Interviewer: The target is an Ecp2 effector protein domain-containing protein from Pleosporales: MRGLSLTRTTTTLLLALGAGLATGDDTVTSGRIKVQLFAAPGYLSEVSVDAYNNVCLSLDNNLIDGLVQSILVGGHDVATVLQRNDSWNCRFYDNYDCEGDMDTYLTVPDGVNNLGSYGWATRIHGLRCRNFDLGDD

The starting nanobody, numbered sequentially rather than by an antibody scheme, is: QLQLVESGGGLVQAGGSMRLSCAASGFNSNAIMGWHRQAPGKQRELVAKIMFDIKLYDDSVKGRFTISRDNTKNTVYLQMNSLKVEDTAVYYCAALDPESEDSKQYWGQGTQVTVSS

The two are predicted to dock like this:
């Protein structure tokens, strides 16, 4: 019976999975979500920023400021972002203070591949993300 | 090792010109590069930035300052013309590498520009 070789192959696959998969889990935590800001449409020229729960992140003095044309929230690619199972949601503001009514921000729970389609290309100057599982006052 | 080294600062009379240089060791050619400045008692502020052929300027310097990049030398320049006393500041080179997962923004040590009346 030569069918026992599958046991050895399974061991090799387990090693490869352990090495490659651990790094992706740090994009989403309960208190912080990574947001990928792209200087071109279609998820090109990626800049990663850390958004903490209900804290305004100003892009002032960040070189990506005024260049953002696409967004991914909580992952480096579309497949990872679409598979998220969390309650994070982000607002992207046309100001540095994350202030104003709904005409001053765009809500993005997962991503936008072309902000120009929404009239928001290069308008983003700040962002605020919230984890609705934490129940902050 | 990633490193930014500014040069070209000094003393200049109002109305004069000066060119700053930033040698950017270890950065990819698609990095976003820029110049910021900090005047005494003020917050650091953007002066100009460049990404590929896209150049952006603070309104206070438009028409007077020009940012440029020499990709063969991995060097960024700031040509400053028609200098005013209010341009007196420490000028910092900055770089942001879009290839890095951590996307850290790096700063040079700064170079002093003093504009005398």
């Amino acid at each position: 019976m030569r069918g026992l070789s599958l046991t050895r192959t399974t061991t090799t696959l387990l090693l490869a999975l352990g090495a490659g998969l651990a790094t992706g889990d740090d994009t989403v935590t309960s208190g912080r979500i990574k947001v990928q800001l792209f200087a071109a449409p279609g998820y090109l020229s990626e800049v990663s920023v850390d958004a903490y729960n209900n804290v305004c992140l100003s892009l002032d003095n960040n070189l990506i400021d005024g260049l953002v044309q696409s967004i991914l929230v909580g992952g480096h690619d579309v497949a990872t972002v679409l598979q998220r199972n969390d309650s994070w949601n982000c607002r992207f503001y046309d100001n540095y203070d994350c202030e104003g009514d709904m005409d001053t921000y765009l809500t993005v729970p997962d991503g936008v591949n072309n902000l120009g389609s929404y009239g928001w290309a290069t308008r983003i100057h700040g962002l605020r993300c919230r984890n609705f599982d934490l129940g902050d006052d | 090792q990633l490193q930014l080294v500014e040069s070209g600062g000094g003393l200049v009379q109002a109305g004069g010109s000066m060119r700053l240089s930033c040698a950017a060791s270890g950065f990819n050619s698609n990095a976003i590069m820029g110049w910021h400045r900090q005047a005494p008692g003020k917050q650091r502020e953007l002066v100009a930035k460049i990404m590929f052929d896209i150049k952006l300027y603070d309104d206070s310097v438009k028409g007077r300052f020009t940012i440029s990049r020499d990709n063969t030398k991995n060097t960024v320049y700031l040509q400053m013309n028609s200098l005013k006393v209010e341009d007196t500041a420490v000028y910092y080179c900055a770089a942001l590498d879009p290839e890095s997962e951590d996307s850290k923004q790096y700063w040079g040590q700064g170079t002093q520009v003093t504009v005398s009346s």

Designer: All structures here, and all judgments of whether a mutation strengthens, weakens or preserves binding, are computed rather than measured.

Interviewer: What does Ile32→Val/Pro98→Phe do to the nanobody?

Designer: The mutant is expected to be a weaker binder. Ile32 in CDR1 rests against the target's Leu63, Ile64 and Leu67, while Pro98 in CDR3 meets target Ser45 and Glu46. Valine may cover less of that hydrophobic loop, and phenylalanine may be too bulky, but the mutant has no reliable placement to show either. The start remains the working design.

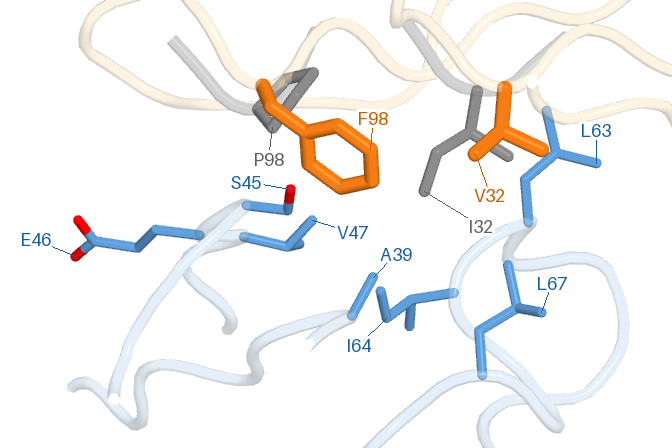
Ile32→Val/Pro98→Phe near target Ser45, Glu46, Leu63, Ile64 and Leu67, with old side chains gray, new ones orange and target residues blue. In every panel, a dashed line is a polar contact in that particular model; the text counts only contacts that most of the models share.

Interviewer: How about Lys49→His/Leu96→Val?

Designer: The modelled interaction gets much weaker. Lys49 in CDR2 hydrogen-bonds to the backbone of target Leu63 and Asp65 and lies against Leu63 and Leu67. Leu96 in CDR3 contacts target Val47 and Leu63. Both replacements have less reach and may loosen the fit, though their contacts are uncertain.

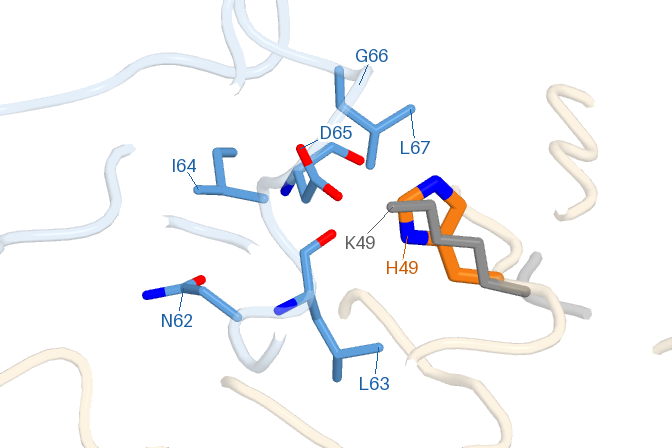
Lys49→His beside target Leu63, Asp65 and Leu67.

Interviewer: And Ala94→Leu?

Designer: It is computed to be unfavorable. Ala94, at the base of CDR3, only grazes target Leu63. The new arrangement is unclear, but there may be too little room for leucine.

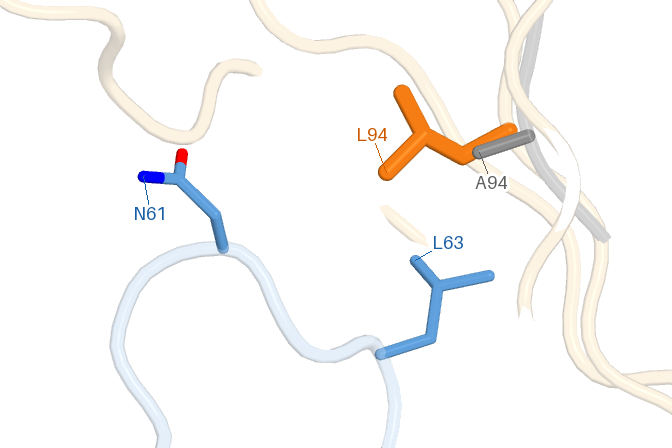
Ala94→Leu with target Asn61 and Leu63.

Interviewer: What happens with Lys49→Leu/Met51→Leu?

Designer: Predicted binding is about the same, so the working design stays. Leu49 loses the hydrogen bonds but still lies against target Leu63 and Leu67. Also in CDR2, Met51's contact with target Ala39 gives way to light touches on Ala39 and Leu67, while binder Leu56 picks up target Gly66. Nonpolar contact may make up for the lost bonds in this pairing.

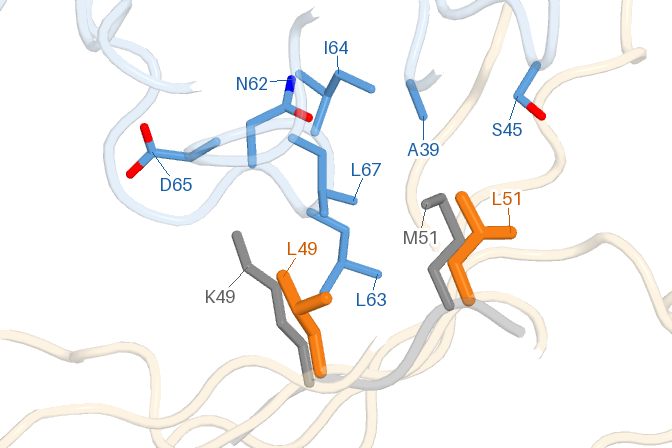
Lys49→Leu/Met51→Leu near target Ala39, Leu63, Asp65 and Leu67.

Interviewer: What about Gly34→Val/Leu56→Trp?

Designer: The calculation strongly disfavors it. Gly34 in CDR1 just reaches target Leu63, and Leu56 in CDR2 sits against target Leu67. Both mutations add bulk beside that loop, so crowding is plausible, but no dependable geometry emerges and neither can be blamed alone.

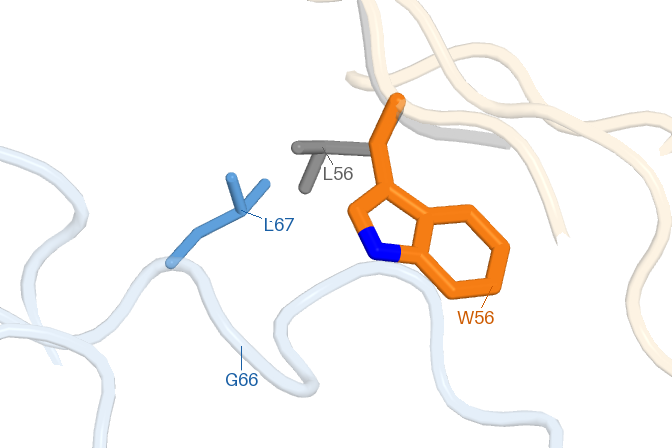
Leu56→Trp, superimposed on the working design's pose, with target Gly66 and Leu67.

Interviewer: How does Met51→Tyr fare?

Designer: This mutant is expected to be a stronger binder and becomes the working design. Tyrosine keeps the contact with target Ala39 and adds a hydrogen bond to target Ser45. Its ring and hydroxyl seem to suit a spot where a nonpolar surface adjoins a polar partner.

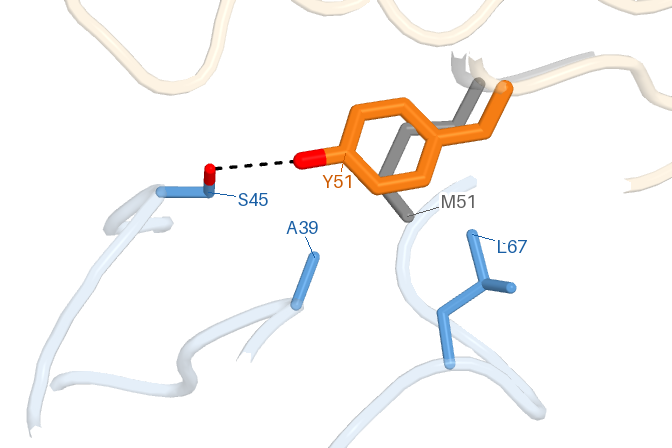
Met51→Tyr with target Ala39, Ser45 and Leu67.

Interviewer: And Gln105→Thr?

Designer: The modelled interaction becomes far weaker. Gln105 in CDR3 hydrogen-bonds to the backbone of target Asn61 and Leu63 and lies along Asn62 and Leu63. Threonine's contacts cannot be assigned, but it is probably too short to replace the amide that spans those backbone groups.

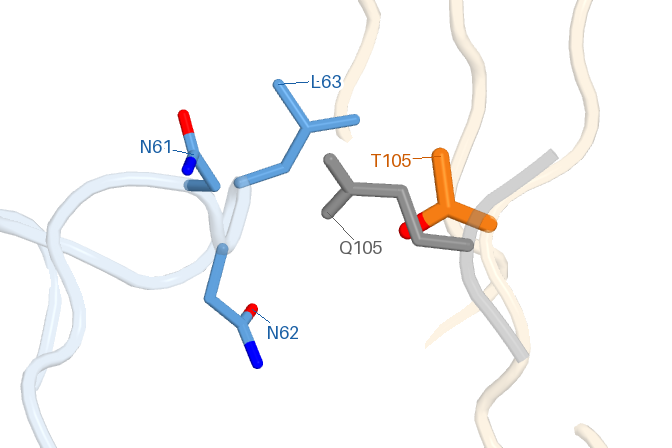
Gln105→Thr beside target Asn61, Asn62 and Leu63.

Interviewer: What comes of Tyr51→Asp/Ser103→Pro?

Designer: The pair is computed to be highly unfavorable. Aspartate removes the ring that meets target Ala39. Ser103 in CDR3 contacts the target strand at Val47 and Ser48, hydrogen-bonding to the latter's backbone, and proline has neither a hydroxyl nor a backbone NH to offer. Either loss could matter, as the mutant's binding mode is unresolved.

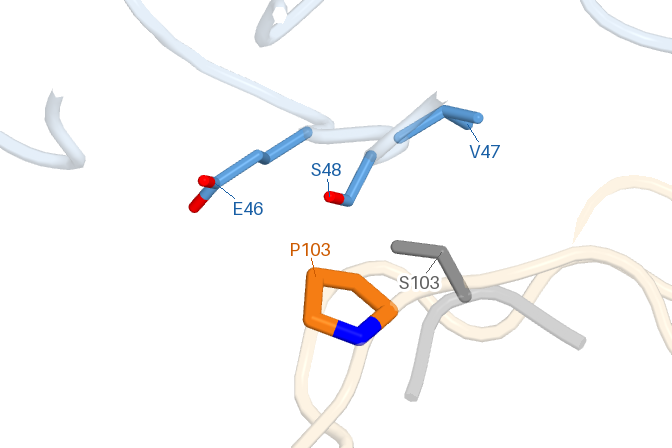
Ser103→Pro near target Glu46, Val47 and Ser48.

Interviewer: How about Lys49→Tyr/Ala95→Leu?

Designer: A much weaker binder is expected. A rigid ring may fit poorly where lysine reaches the target loop's backbone, and leucine enlarges a CDR3 residue that only brushes target Leu63. Without a trustworthy structure, both explanations are tentative.

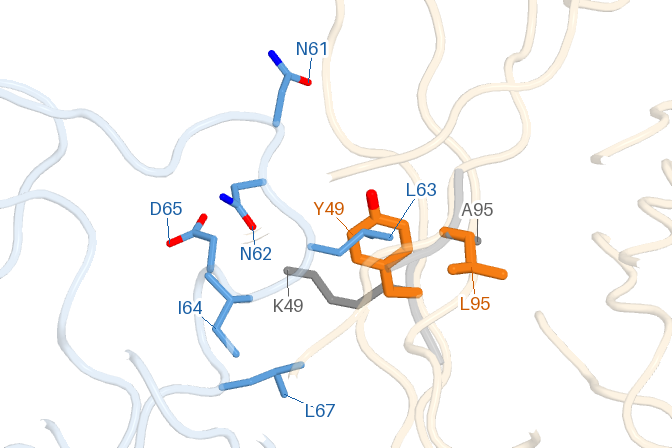
Lys49→Tyr/Ala95→Leu, superimposed on the working design's pose, with target Leu63, Asp65 and Leu67.

Interviewer: What does Met33→Ile do?

Designer: The modelled interaction is essentially unchanged, and methionine stays. Either side chain leaves this CDR1 position in marginal contact with target Leu63, so it probably contributes little directly.

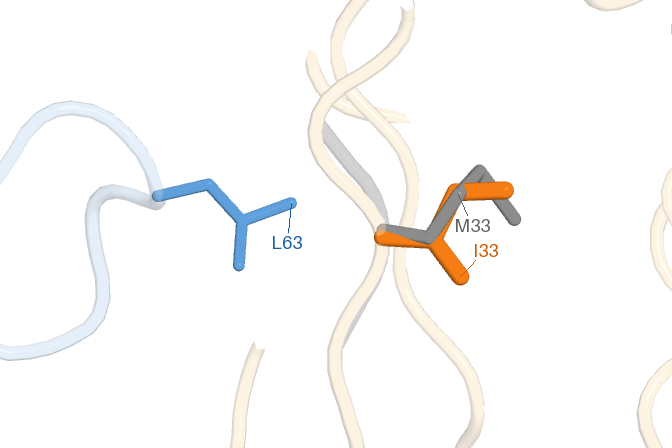
Met33→Ile with target Leu63.

Interviewer: And Ala95→Ile?

Designer: It is computed to be neutral and is not carried forward. Isoleucine, like alanine, only skims target Leu63. That tolerance of bulk casts suspicion on Tyr49 in the earlier pair, although isoleucine and leucine differ in shape.

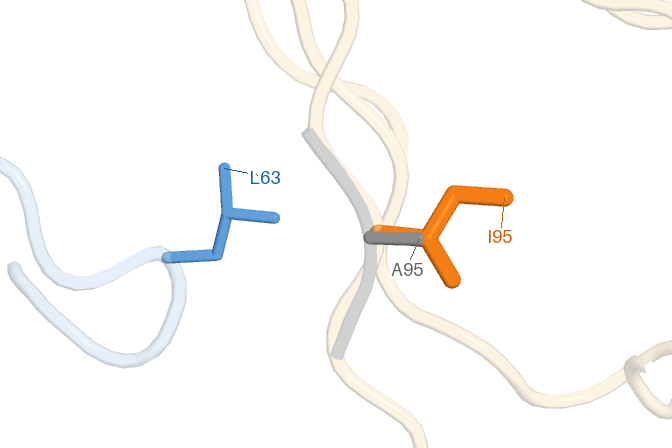
Ala95→Ile with target Leu63.

Interviewer: What about Tyr51→Ala/Leu96→Phe?

Designer: This is heavily disfavored by the calculation. Alanine cannot make tyrosine's hydrogen bond to target Ser45, and phenylalanine may overfill leucine's place against target Val47 and Leu63. The new contacts are uncertain, and the two effects cannot be separated.

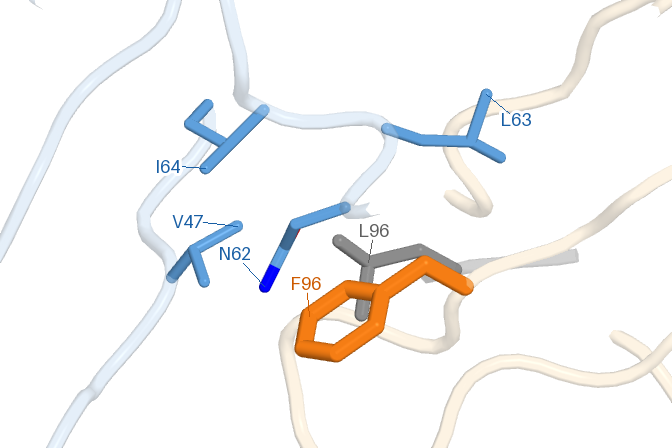
Leu96→Phe near target Val47, Leu63 and Ile64.

Interviewer: How does Phe52→Gly/Ser100→Leu fare?

Designer: The modelled interaction gets stronger, and both mutations join Tyr51 in the working design. Neither position 52 in CDR2 nor 100 in CDR3 holds a consistent target contact, before or after. Binder Leu96 does gain contact with target Ile64, so the loops may settle differently, but the contacts do not reveal which mutation matters.

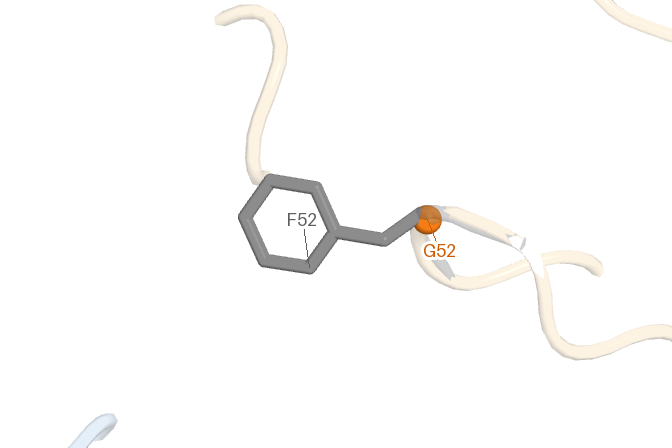
Phe52→Gly, with no target residue near enough to draw.

Interviewer: And Leu56→Ile?

Designer: Expected binding hardly changes, so leucine stays. Its contact with target Leu67 becomes lighter touches on Gly66 and Leu67, suggesting that this spot accepts either branching pattern at the same size.

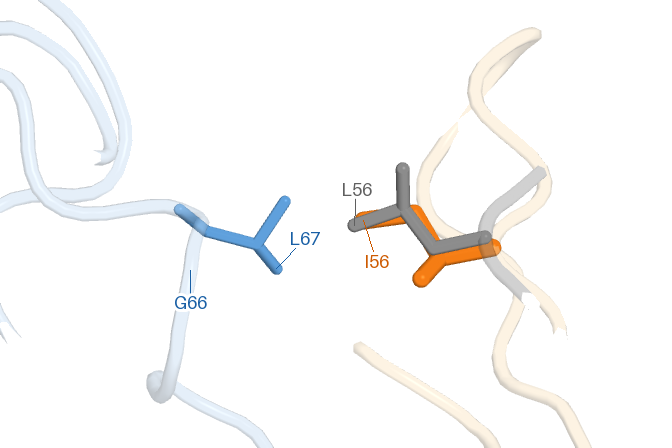
Leu56→Ile beside target Gly66 and Leu67.

Interviewer: What happens with Ser103→Arg?

Designer: The mutant is expected to be a far weaker binder. Arginine keeps the contacts with target Val47 and Ser48, makes a backbone-to-backbone hydrogen bond with Ser48, and adds a salt bridge to target Glu46. Those contacts do not explain the result. Confining a long, charged side chain and stripping its water may cost more than the bridge returns.

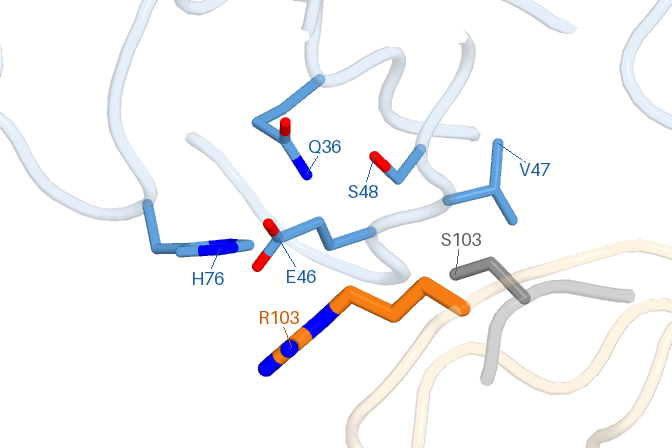
Ser103→Arg with target Gln36, Glu46, Val47, Ser48 and His76.

Interviewer: How about Asn30→Asp/Lys49→Arg?

Designer: It is computed to be very unfavorable. Asn30 in CDR1 lightly touches target Ser45, and aspartate puts a charge there. Arginine retains lysine's charge, but its broad tip may not fit the backbone of target Leu63 and Asp65. The mutant cannot be placed securely enough to check either idea.

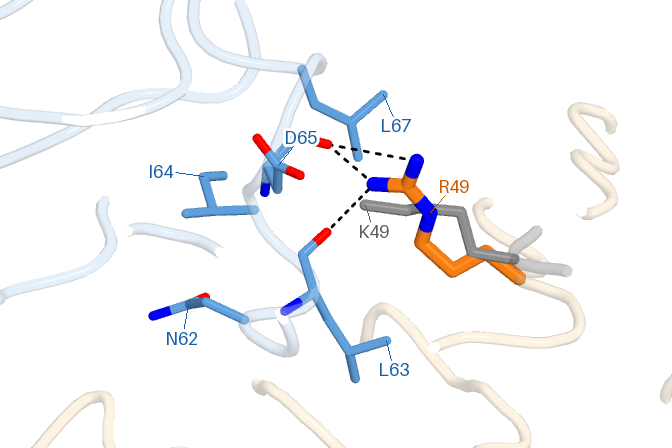
Lys49→Arg near target Leu63, Asp65 and Leu67.

Interviewer: What does Ala94→Val do?

Designer: The modelled interaction gets weaker. Valine makes fuller contact with target Leu63, but the binder's framework His36 loses that same residue, and binder Leu96 loses target Ile64. Taken with the leucine mutant, this suggests that bulk at 94 disturbs the surrounding fit.

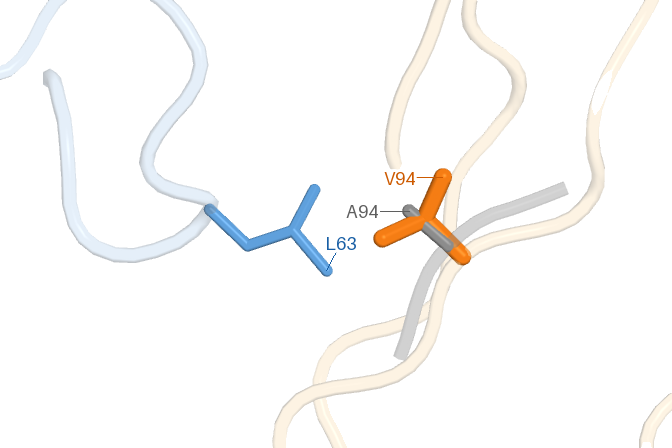
Ala94→Val with target Leu63.

Interviewer: And Asn28→Ser?

Designer: It is strongly favored by the calculation and enters the working design. Neither side chain at this CDR1 position contacts the target consistently. However, binder Asn30 gains a hydrogen bond to target Ser45, and binder Ile54 now meets target Leu67. The effect is probably indirect, perhaps through the shape of CDR1.

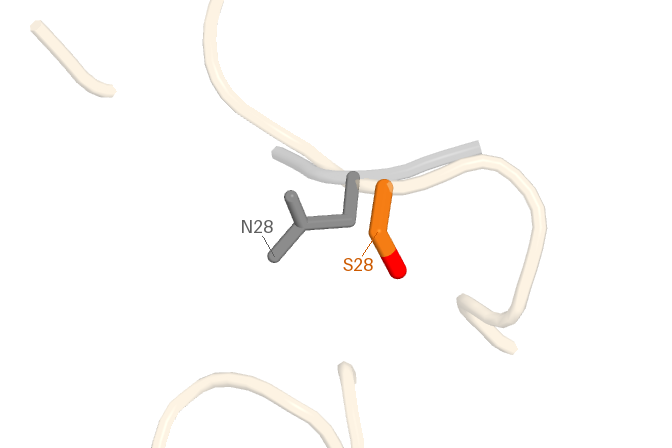
Asn28→Ser, with no target residue near enough to draw.

Interviewer: Which design comes out best overall?

Designer: The one carrying Asn28→Ser/Met51→Tyr/Phe52→Gly/Ser100→Leu. Its interface is predicted with confidence, and it is expected to be a much stronger binder than the start. Its sequence is: QLQLVESGGGLVQAGGSMRLSCAASGFSSNAIMGWHRQAPGKQRELVAKIYGDIKLYDDSVKGRFTISRDNTKNTVYLQMNSLKVEDTAVYYCAALDPELEDSKQYWGQGTQVTVSS

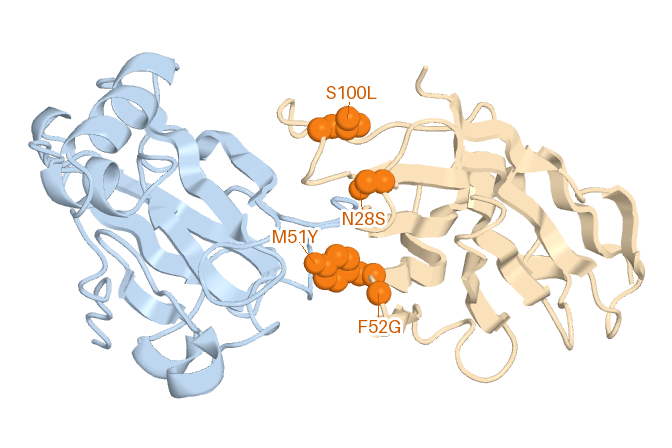
The whole final complex, with the target pale blue, the binder pale orange and side chains that differ from the start as orange spheres.

Interviewer: What does this target want from a binder?

Designer: The predictions favor a close hydrophobic fit around target Leu63, Ile64 and Leu67, supplied by binder Ile32, Ile54, Leu56 and Leu96. Hydrogen bonds to that loop's backbone surround it, from Gln105, Lys49 and the framework's Arg44 and Leu46. Glutamine's long amide looks especially important, whereas position 49 also accepts leucine when paired with Leu51.

Beside the loop, they favor binder Tyr51 and Asn30 bonding to target Ser45, and a small polar Ser103 against the target strand. Away from direct contact, they favor Ser28 and the Gly52/Leu100 pair.

They disfavor enlarging binder Ala94, threonine at 105 and arginine at 103, even where a new contact appears. Histidine, tyrosine and arginine at 49 also warrant caution, though each is disfavored only alongside a second mutation.